# Reading a minibinder interface on a bacterial HIT protein

The surface covered here is mostly one helical stretch of the target: a leucine- and alanine-rich face with charged residues around it, plus part of a nearby strand. The target is a histidine triad (HIT) protein from bacteria, and the binder is an 89-residue minibinder. Every structure and every outcome below was computed; nothing was measured at the bench.

Target sequence: MESFIVHPTLAADCHVLGTWRELRLLLHRDAHVRWFILVPETDATEWHELPAPLRDQLLTASSMLGAMLKHDDGCDKVNIAAIGNMVPQFHFHVIGRWKTDPYWPGVVWGRVEPGCVYGDGEVLELKAKVLASLLGMAGSE

Starting design: MFFRFNMKDLEDYSEKLVKLLKKLVKVLKKLAKKYPSRGDEDGVVIKRKNGFVFYDFDTPTLILYTKKKLKFSEKELEKLVNFFLSSIL

Predicted starting complex, target first:
């Protein structure tokens, strides 16, 4: 648990939103898009090497984040990827895209637009919204 | 609509609203102890049909979210806080 450490590059590039089960939840600082990163607590570096319980957690979290991005945040598309060429620690991207974002219709990799970041209050509101989507003590009323 | 309360800085609110906010935080802290998970170590969230409430332990900040359109007044905020309290208790 405390022996697992998120790679320093990911920690520098992201706000830490918290932990859900064995997933570390990150929000990339680039606010031009809504860019979540899921880091499962594992030494595996590839999707196909992940223990099945972690793959199941990734499927659940990414599906719920995708729904949130599409339906609550009004994103036009959700991009999903695991790359790992620069940071080999396994991490899974779930990225909300708008047709108006500066990277559209391209991918976000390799291009970082400066000058759009979240405020501290915005990060807390996003953390709350993500946790509400995942933990779901929602009434069925 | 999001409403954000820094629990260390409530001087601008009425005593009645402050008491309700503090009561909600106490209830949320009790729920966090009953339902421990890795996400709950940093805060606690309760989701309802029309919104959610979240408390971040570190900042310490209470966040209320509602899909309803509210006119800004402390009376409307009291109603929202009481809605969450009654739905939890």
């Amino acid at each position: 648990m405390e022996s697992f450490i998120v790679h320093p590059t990911l920690a520098a590039d992201c706000h830490v939103l918290g932990t859900w089960r064995e997933l570390r939840l990150l929000l990339h600082r680039d606010a031009h898009v809504r860019w979540f990163i899921l880091v499962p607590e594992t030494d595996a570096t590839e999707w196909h090497e992940l223990p099945a319980p972690l793959r199941d957690q990734l499927l659940t979290a990414s599906s719920m984040l995708g729904a949130m991005l599409k339906h609550d945040d009004g994103c036009d598309k959700v991009n999903i990827a695991a790359i790992g060429n620069m940071v080999p620690q396994f991490h899974f991207h779930v990225i909300g895209r708008w047709k108006t974002d500066p990277y559209w219709p391209g991918v976000v990799w390799g291009r970082v637009e400066p000058g759009c970041v979240y405020g501290d209050g915005e990060v807390l509101e996003l953390k709350a919204k993500v946790l509400a989507s995942l933990l779901g003590m929602a009434g069925s009323e | 609509m999001f409403f954000r309360f820094n629990m260390k800085d409530l001087e601008d609110y009425s005593e009645k609203l402050v008491k309700l906010l503090k009561k909600l935080v106490k209830v949320l802290k009790k729920l966090a102890k009953k339902y421990p998970s890795r996400g709950d170590e940093d805060g606690v969230v309760i989701k309802r049909k029309n919104g959610f409430v979240f408390y971040d332990f570190d900042t310490p900040t209470l966040i209320l979210y509602t899909k309803k359109k509210l006119k800004f007044s402390e009376k409307e905020l009291e109603k929202l806080v009481n809605f969450f309290l009654s739905s939890i208790l």

The helical stretch runs from Gly121 to Leu135, and the strand supplies Leu17 to Trp20. The binder lays its strands over the helix. Phe52, Phe54 and Val45 cover apolar ground, while Arg4 and Asp56 form salt bridges with target Glu125 and Lys127. Each candidate below carries two swaps on the working design, meaning the best one so far.

## 1. V45A and L62V

Val45, on the binder's second strand, packs against target Leu131, Ala132 and Leu135. Leu62, on the fourth strand, has no steady target contact. Binding strength for the V45A and L62V variant is predicted to be higher than for the starting design, so it becomes the working design. Ala45 keeps Ala132 and Leu135 but gives up Leu131. The pose shifts, and binder Asp42 now hydrogen-bonds to the backbone of target Thr19. A smaller residue 45 may let the binder settle closer on that side, though L62V could share the credit.

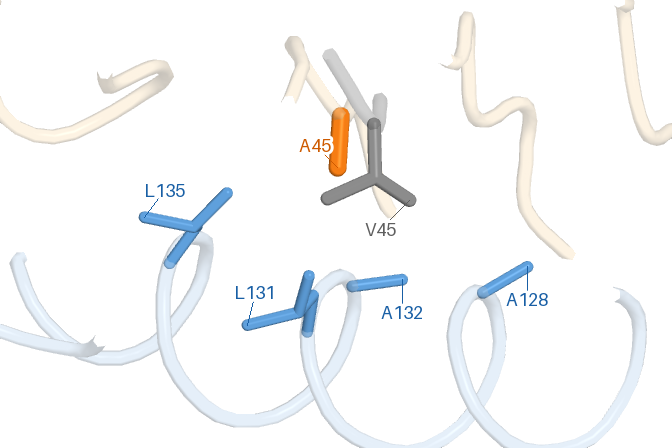
V45A, with the old side chain in gray, the new one in orange and target residues Ala128, Leu131, Ala132 and Leu135 in blue. These views use one predicted model apiece and draw its polar contacts as dashes; a bond that most other predictions lack is treated as absent in the text.

## 2. K47R and I63V

Lys47, on the second strand, hydrogen-bonds to target Ser133. Ile63, on the fourth, packs on Leu124 and Ala128. The predicted effect of K47R plus I63V on binding is positive, and both swaps are carried forward. The listed contacts are the same as before: Arg47 still reaches Ser133, and Val63 still covers Leu124 and Ala128. Both swaps are conservative, one keeping the positive charge and the other the apolar character, but the contacts don't explain the gain.

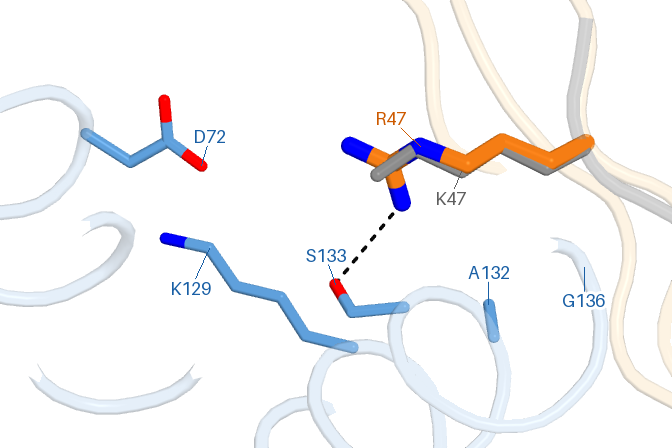
K47R, drawn with target residues Asp72, Lys129, Ala132, Ser133 and Gly136.

## 3. L31H and A45V

Leu31 sits on the binder's first helix without a steady target contact. Ala45 packs on target Ala132 and Leu135, and A45V restores the original valine. Binding of the target after L31H and A45V is predicted to deteriorate, so the working design stays. His31 only grazes Glu141, and Val45 regains Leu131. However, the pose shifts: Asp42 loses both Gly18 and the Thr19 backbone, and Arg47 loses Ser133. The bulkier valine may be pushing those polar partners away, but L31H is a possible culprit too.

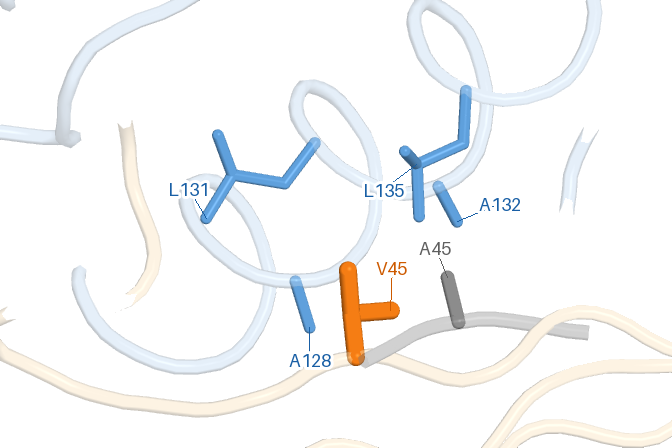
A45V, drawn with target residues Ala128, Leu131, Ala132 and Leu135.

## 4. R38A and F54M

Arg38, in the loop before the second strand, lightly touches target Leu135. Phe54, on the third strand, packs on Lys127, Ala128 and Leu131. R38A with F54M is predicted to be a large loss for binding, and neither swap is kept. Met54 still covers Lys127 and Ala128 but no longer Leu131, while Ala38 picks up Met137. Methionine is apolar yet lacks the flat ring, which may matter here. The pair doesn't show how much R38A contributes.

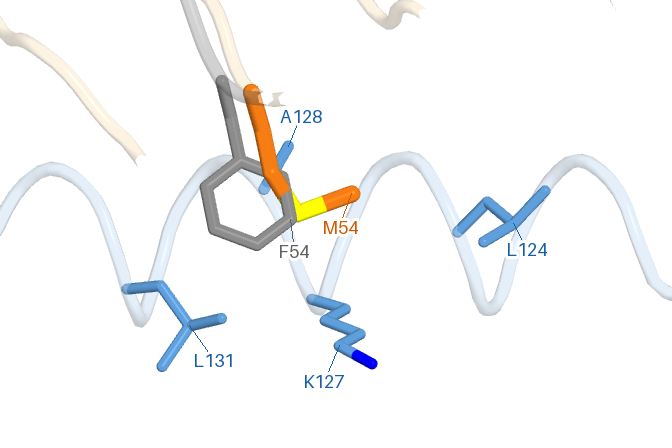
F54M, drawn with target residues Leu124, Lys127, Ala128 and Leu131.

## 5. S37E and A45V

Ser37, in the same loop, has a marginal contact with target Leu135. Ala45 packs on Ala132 and Leu135. According to the structural model, S37E and A45V together decrease binding to the target, and the working design is unchanged. Glu37 touches Leu135 as lightly as serine did. Val45 again adds Leu131, and again Asp42 loses Gly18 and Thr19 while Arg47 loses Ser133. With a different partner swap, the same losses appear, which fits the idea that valine is too large here.

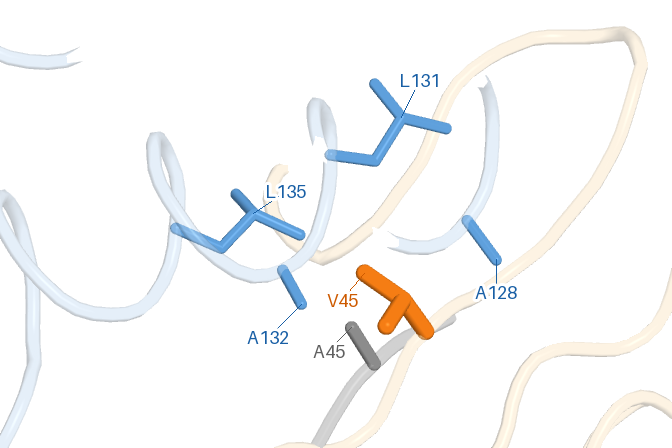
A45V, this time alongside S37E, drawn with target residues Ala128, Leu131, Ala132 and Leu135.

## 6. R4N and E41V

Arg4, on the first strand, packs on target Gly121 and Glu125 and forms a salt bridge with Glu125. Binder Glu41, in a loop, has no steady contact. Adding R4N and E41V to the binder should make binding no different, so the working design stays as it was. Asn4 replaces the salt bridge with a hydrogen bond to Glu125 and drops Gly121, and Val41 brushes Thr19. A neutral polar group may be enough at this position, unless the two swaps offset each other.

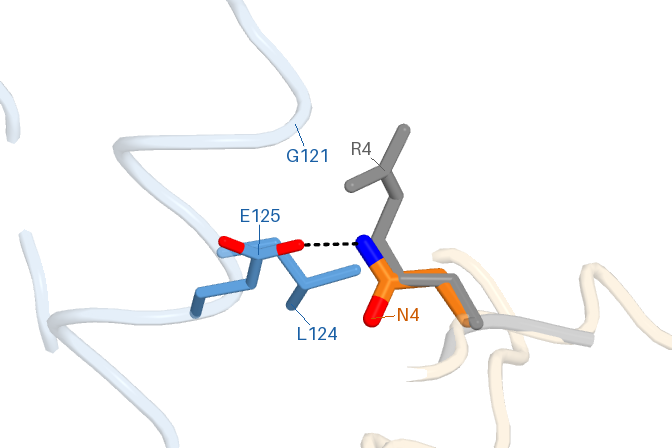
R4N, drawn with target residues Gly121, Leu124 and Glu125.

## 7. S37A and F54Y

Ser37 makes its marginal contact with Leu135, and Phe54 covers Lys127, Ala128 and Leu131. Binding strength for the S37A and F54Y variant is predicted to be lower than for the working design, which is retained. Ala37 and Tyr54 keep all of those contacts, so the contact list doesn't explain the drop. One possibility is that tyrosine's hydroxyl puts a polar group where the surroundings are largely apolar.

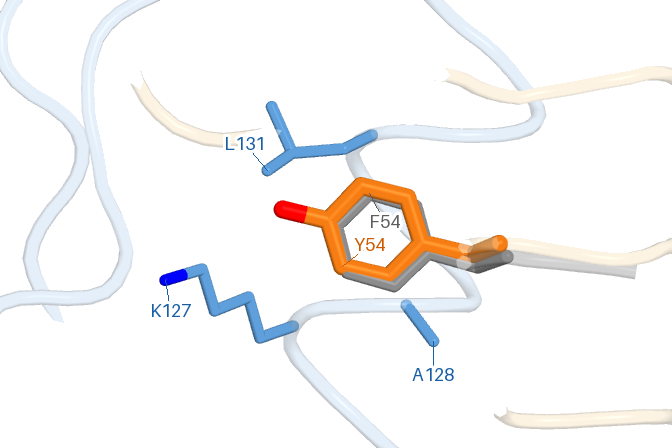
F54Y, drawn with target residues Lys127, Ala128 and Leu131.

## 8. R38F and D56N

Arg38 brushes Leu135. Asp56, on the third strand, packs on target Leu124 and forms a salt bridge with Lys127. The predicted effect of R38F plus D56N on binding is negative, and both are dropped. Phe38 gains nothing beyond the same light touch. Asn56 keeps Leu124 but has only a hydrogen bond to Lys127. Asp42 picks up a salt bridge with that lysine, while Arg47 loses Ser133. Losing the negative charge at 56 is a likely part of the cost.

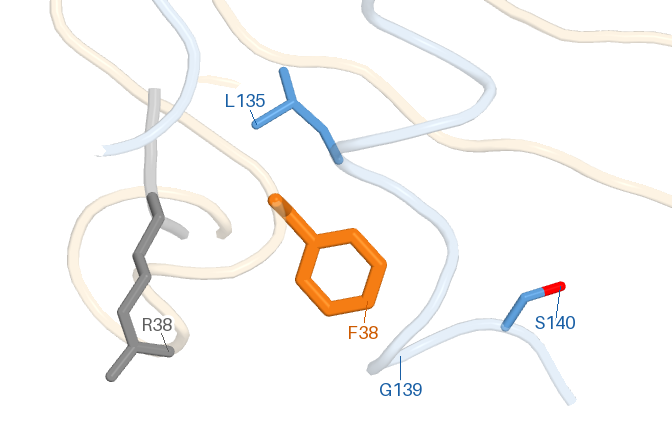
R38F, with the old binder laid onto the new pose and target residues Leu135, Gly139 and Ser140 drawn.

## 9. I46M and D56E

Ile46, on the second strand, has no steady target contact. Asp56 has its packing on Leu124 and its salt bridge with Lys127. Binding of the target after I46M and D56E is predicted to deteriorate badly, so the working design remains. Met46 still touches nothing steadily. Glu56 keeps the salt bridge but loses Leu124, and Phe2 loses Lys129. Glutamate has the right charge on a longer chain, so length may matter at 56, though I46M isn't ruled out.

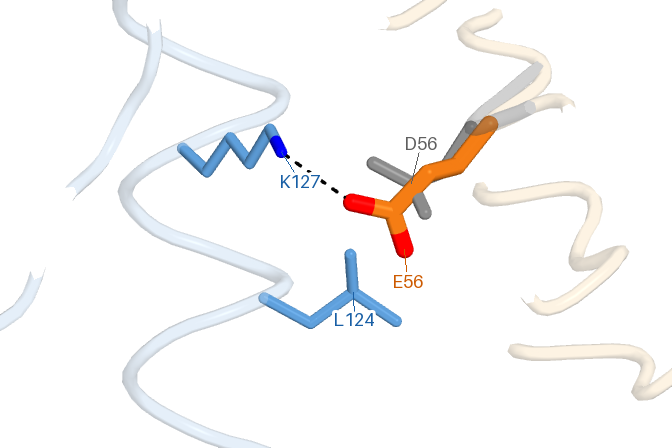
D56E, drawn with target residues Leu124 and Lys127.

## 10. F54D and D56L

These two neighbours on the third strand do different jobs: Phe54 covers Lys127, Ala128 and Leu131, while Asp56 pairs with Lys127 and packs on Leu124. F54D with D56L is predicted to be a large loss for binding, and neither goes forward. The model offers no pose reliable enough to read new contacts from. The likely problem is a charge placed on the apolar patch just as the partner for Lys127 disappears.

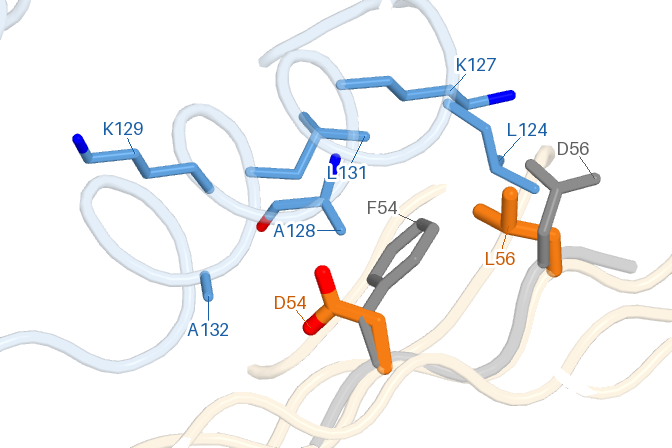
F54D and D56L, with the variant laid onto the earlier design's pose and target residues Leu124, Lys127, Ala128, Lys129, Leu131 and Ala132 drawn.

## 11. D42E and T61I

Asp42, in the loop, packs on target Gly18 and hydrogen-bonds to the backbone of Thr19. Thr61, on the fourth strand, packs on Leu124. According to the structural model, D42E and T61I together sharply decrease binding to the target, and the working design stands. Glu42 keeps Gly18 but exchanges the Thr19 bond for a salt bridge with Lys127. Ile61 still covers Leu124. The longer acid may overshoot Thr19, though T61I could also be to blame.

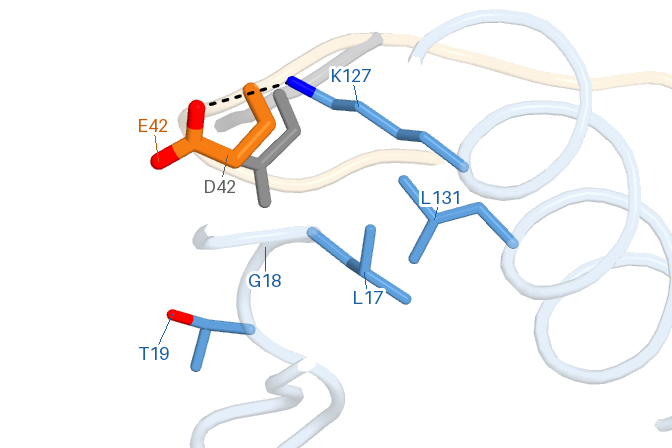
D42E, drawn with target residues Leu17, Gly18, Thr19, Lys127 and Leu131.

## 12. G39A and A45V

Gly39, in the loop, has no steady target contact, and Ala45 packs on Ala132 and Leu135. Adding G39A and A45V to the binder should make binding much weaker, so neither is adopted. Ala39 lightly touches Leu135, and Val45 makes the same contacts as alanine. Asp42 loses Gly18 and Arg47 loses Ser133, as in the other candidates with valine at 45. That again suggests a size problem, with the share due to G39A unknown.

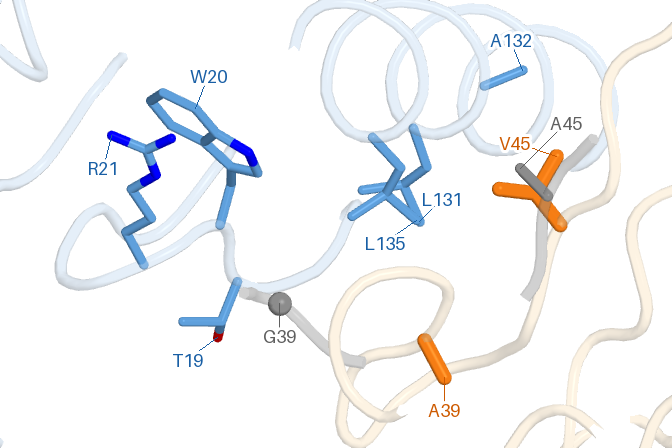
G39A and A45V, drawn with target residues Thr19, Trp20, Arg21, Leu131, Ala132 and Leu135.

## 13. A45R and F54Y

Ala45 packs on Ala132 and Leu135, and Phe54 on Lys127, Ala128 and Leu131. Binding strength for the A45R and F54Y variant is predicted to be far lower than for the working design, which doesn't change. No dependable pose comes out, so there are no new contacts to discuss. A long, charged arginine is a poor match for the apolar surface under residue 45, and that is probably a large part of the problem.

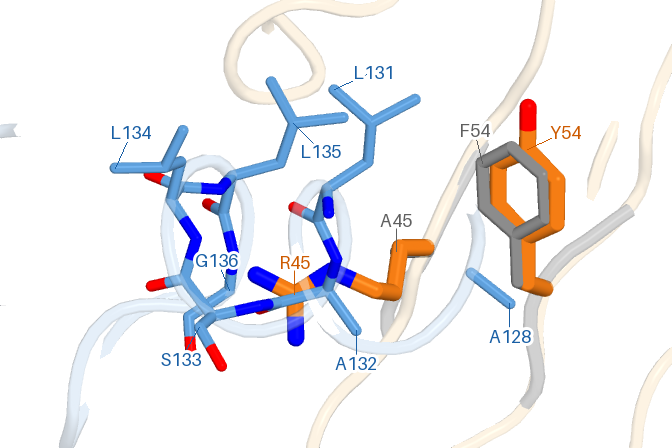
A45R and F54Y, with the variant laid onto the earlier design's pose and target residues Ala128, Leu131, Ala132, Ser133, Leu134, Leu135 and Gly136 drawn.

## 14. G39A and D40T

Gly39 and Asp40 are loop neighbours, and neither has a steady target contact. The predicted effect of G39A plus D40T on binding is positive, and the pair joins the working design. Ala39 lightly touches Leu135, and Thr40 packs on it. Exchanging a charged aspartate for an uncharged threonine probably suits the leucine better. The two swaps aren't separated, so G39A may help, or merely do no harm.

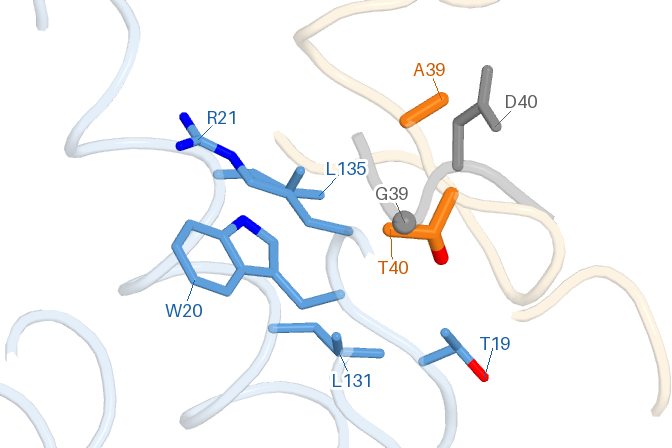
G39A and D40T, drawn with target residues Thr19, Trp20, Arg21, Leu131 and Leu135.

## 15. A45K and F52L

In the working design, Ala45 now packs on Ala132. Phe52, on the third strand, covers Ala128, Lys129 and Ala132. Binding of the target after A45K and F52L is predicted to deteriorate badly, and both are discarded. Again, the model finds no trustworthy pose. Lysine brings length and charge to an apolar contact, and leucine removes a ring, so either swap could be doing the damage.

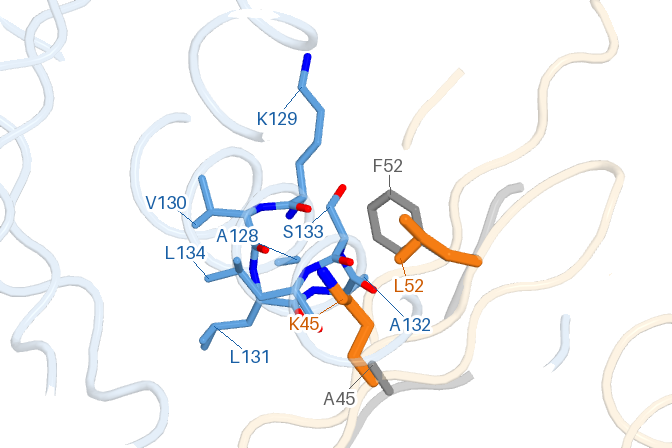
A45K and F52L, with the variant laid onto the earlier design's pose and target residues Ala128, Lys129, Val130, Leu131, Ala132, Ser133 and Leu134 drawn.

## 16. R4L and E41G

Arg4 packs on Gly121 and Glu125 and has its salt bridge with Glu125. Binder Glu41 now hydrogen-bonds to target Thr19. R4L with E41G is predicted to be binding-neutral, so the working design is kept. Leu4 loses the salt bridge but packs on Gly121, Leu124 and Glu125, while Gly41 has no steady contact. Apolar packing on Leu124 may make up for the lost charge pair.

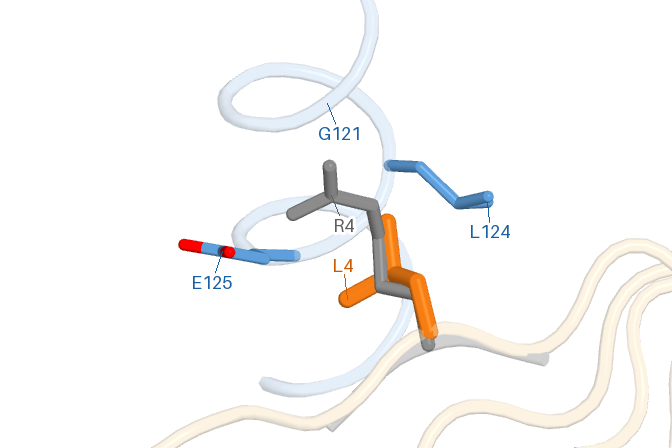
R4L, drawn with target residues Gly121, Leu124 and Glu125.

## 17. R4H and E41R

The same two positions change, starting from the same contacts: Arg4 with Gly121 and Glu125, and binder Glu41 with Thr19. According to the structural model, R4H and E41R leave binding to the target unaffected, and the working design stays. His4 keeps the packing and hydrogen-bonds to Glu125. Arg41 packs on Thr19 and forms a salt bridge with the target's own Glu41, but also sits near target Arg24, a like charge that may cancel the benefit.

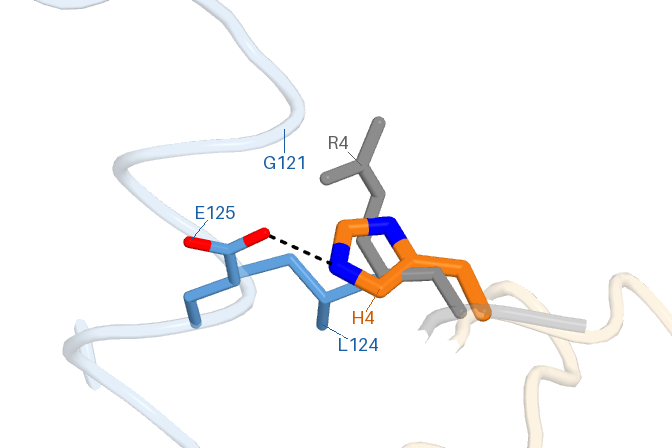
R4H, drawn with target residues Gly121, Leu124 and Glu125.

## 18. F54L and T61H

Phe54 covers Lys127, Ala128 and Leu131, and Thr61 packs on Leu124. Adding F54L and T61H to the binder should make binding weaker, so neither is carried forward. Leu54 keeps Ala128 and Leu131 but loses Lys127, while His61 still packs on Leu124. The smaller, non-aromatic leucine probably covers less of the helix, though T61H may contribute.

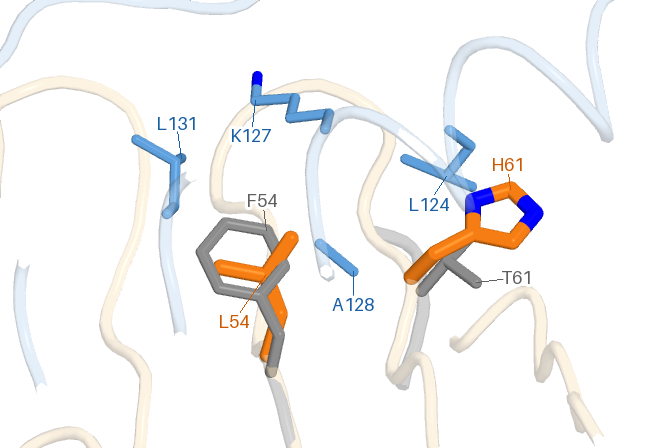
F54L and T61H, drawn with target residues Leu124, Lys127, Ala128 and Leu131.

## 19. F54L and D56E

Phe54 has its three contacts, and Asp56 has Leu124 plus the salt bridge with Lys127. Binding strength for the F54L and D56E variant is predicted to be far lower than for the working design, which stays in place. Leu54 retains only Ala128. Glu56 keeps the salt bridge but loses Leu124, as it did beside I46M. Arg4, Asp42 and Thr61 each lose a packing contact too. Reduced apolar cover at both positions is a reasonable explanation.

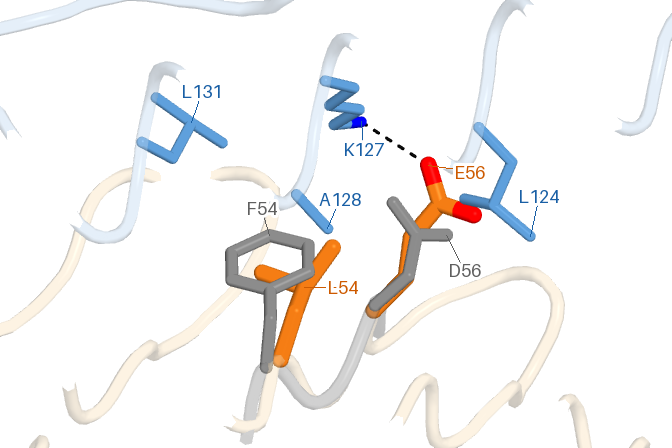
F54L and D56E, drawn with target residues Leu124, Lys127, Ala128 and Leu131.

## The final design and what this target wants

The best design overall is the one from candidate 14. It carries V45A, L62V, K47R, I63V, G39A and D40T, and is predicted to bind far more strongly than the start.

Final design: MFFRFNMKDLEDYSEKLVKLLKKLVKVLKKLAKKYPSRATEDGVAIRRKNGFVFYDFDTPTVVLYTKKKLKFSEKELEKLVNFFLSSIL

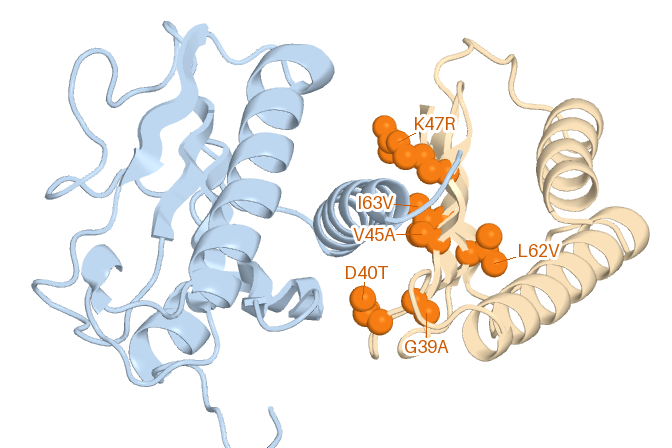
The whole final complex, with the target in pale blue, the binder in pale orange and the side chains that differ from the start as orange spheres.

The predictions favor an aromatic, hydroxyl-free side chain at 54, over Lys127, Ala128 and Leu131: every candidate with Met, Tyr, Leu or Asp there loses, though always with a second swap. Phe52 looks similar, on thinner evidence.

Position 45 favors something small and apolar. Valine loses in three different pairings, even when it touches more of the target, and the candidates with Arg or Lys fare far worse. Contact count alone is a poor guide here.

At 56, aspartate is favored, combining a negative charge for Lys127 with packing on Leu124. Asn, Glu and Leu all appear in losing pairs. Asp42 also seems worth keeping for its bond to the Thr19 backbone, but only one candidate changes it.

Arginine at 47, valine at 63 and threonine at 40 come with gains, each alongside another swap. Positions 4 and 41 look tolerant: three quite different pairs leave predicted binding level, so the salt bridge from Arg4 appears dispensable.

What to avoid, then, is bulk or charge at 45, lost aromatic cover at 54, and any change to the acid at 56.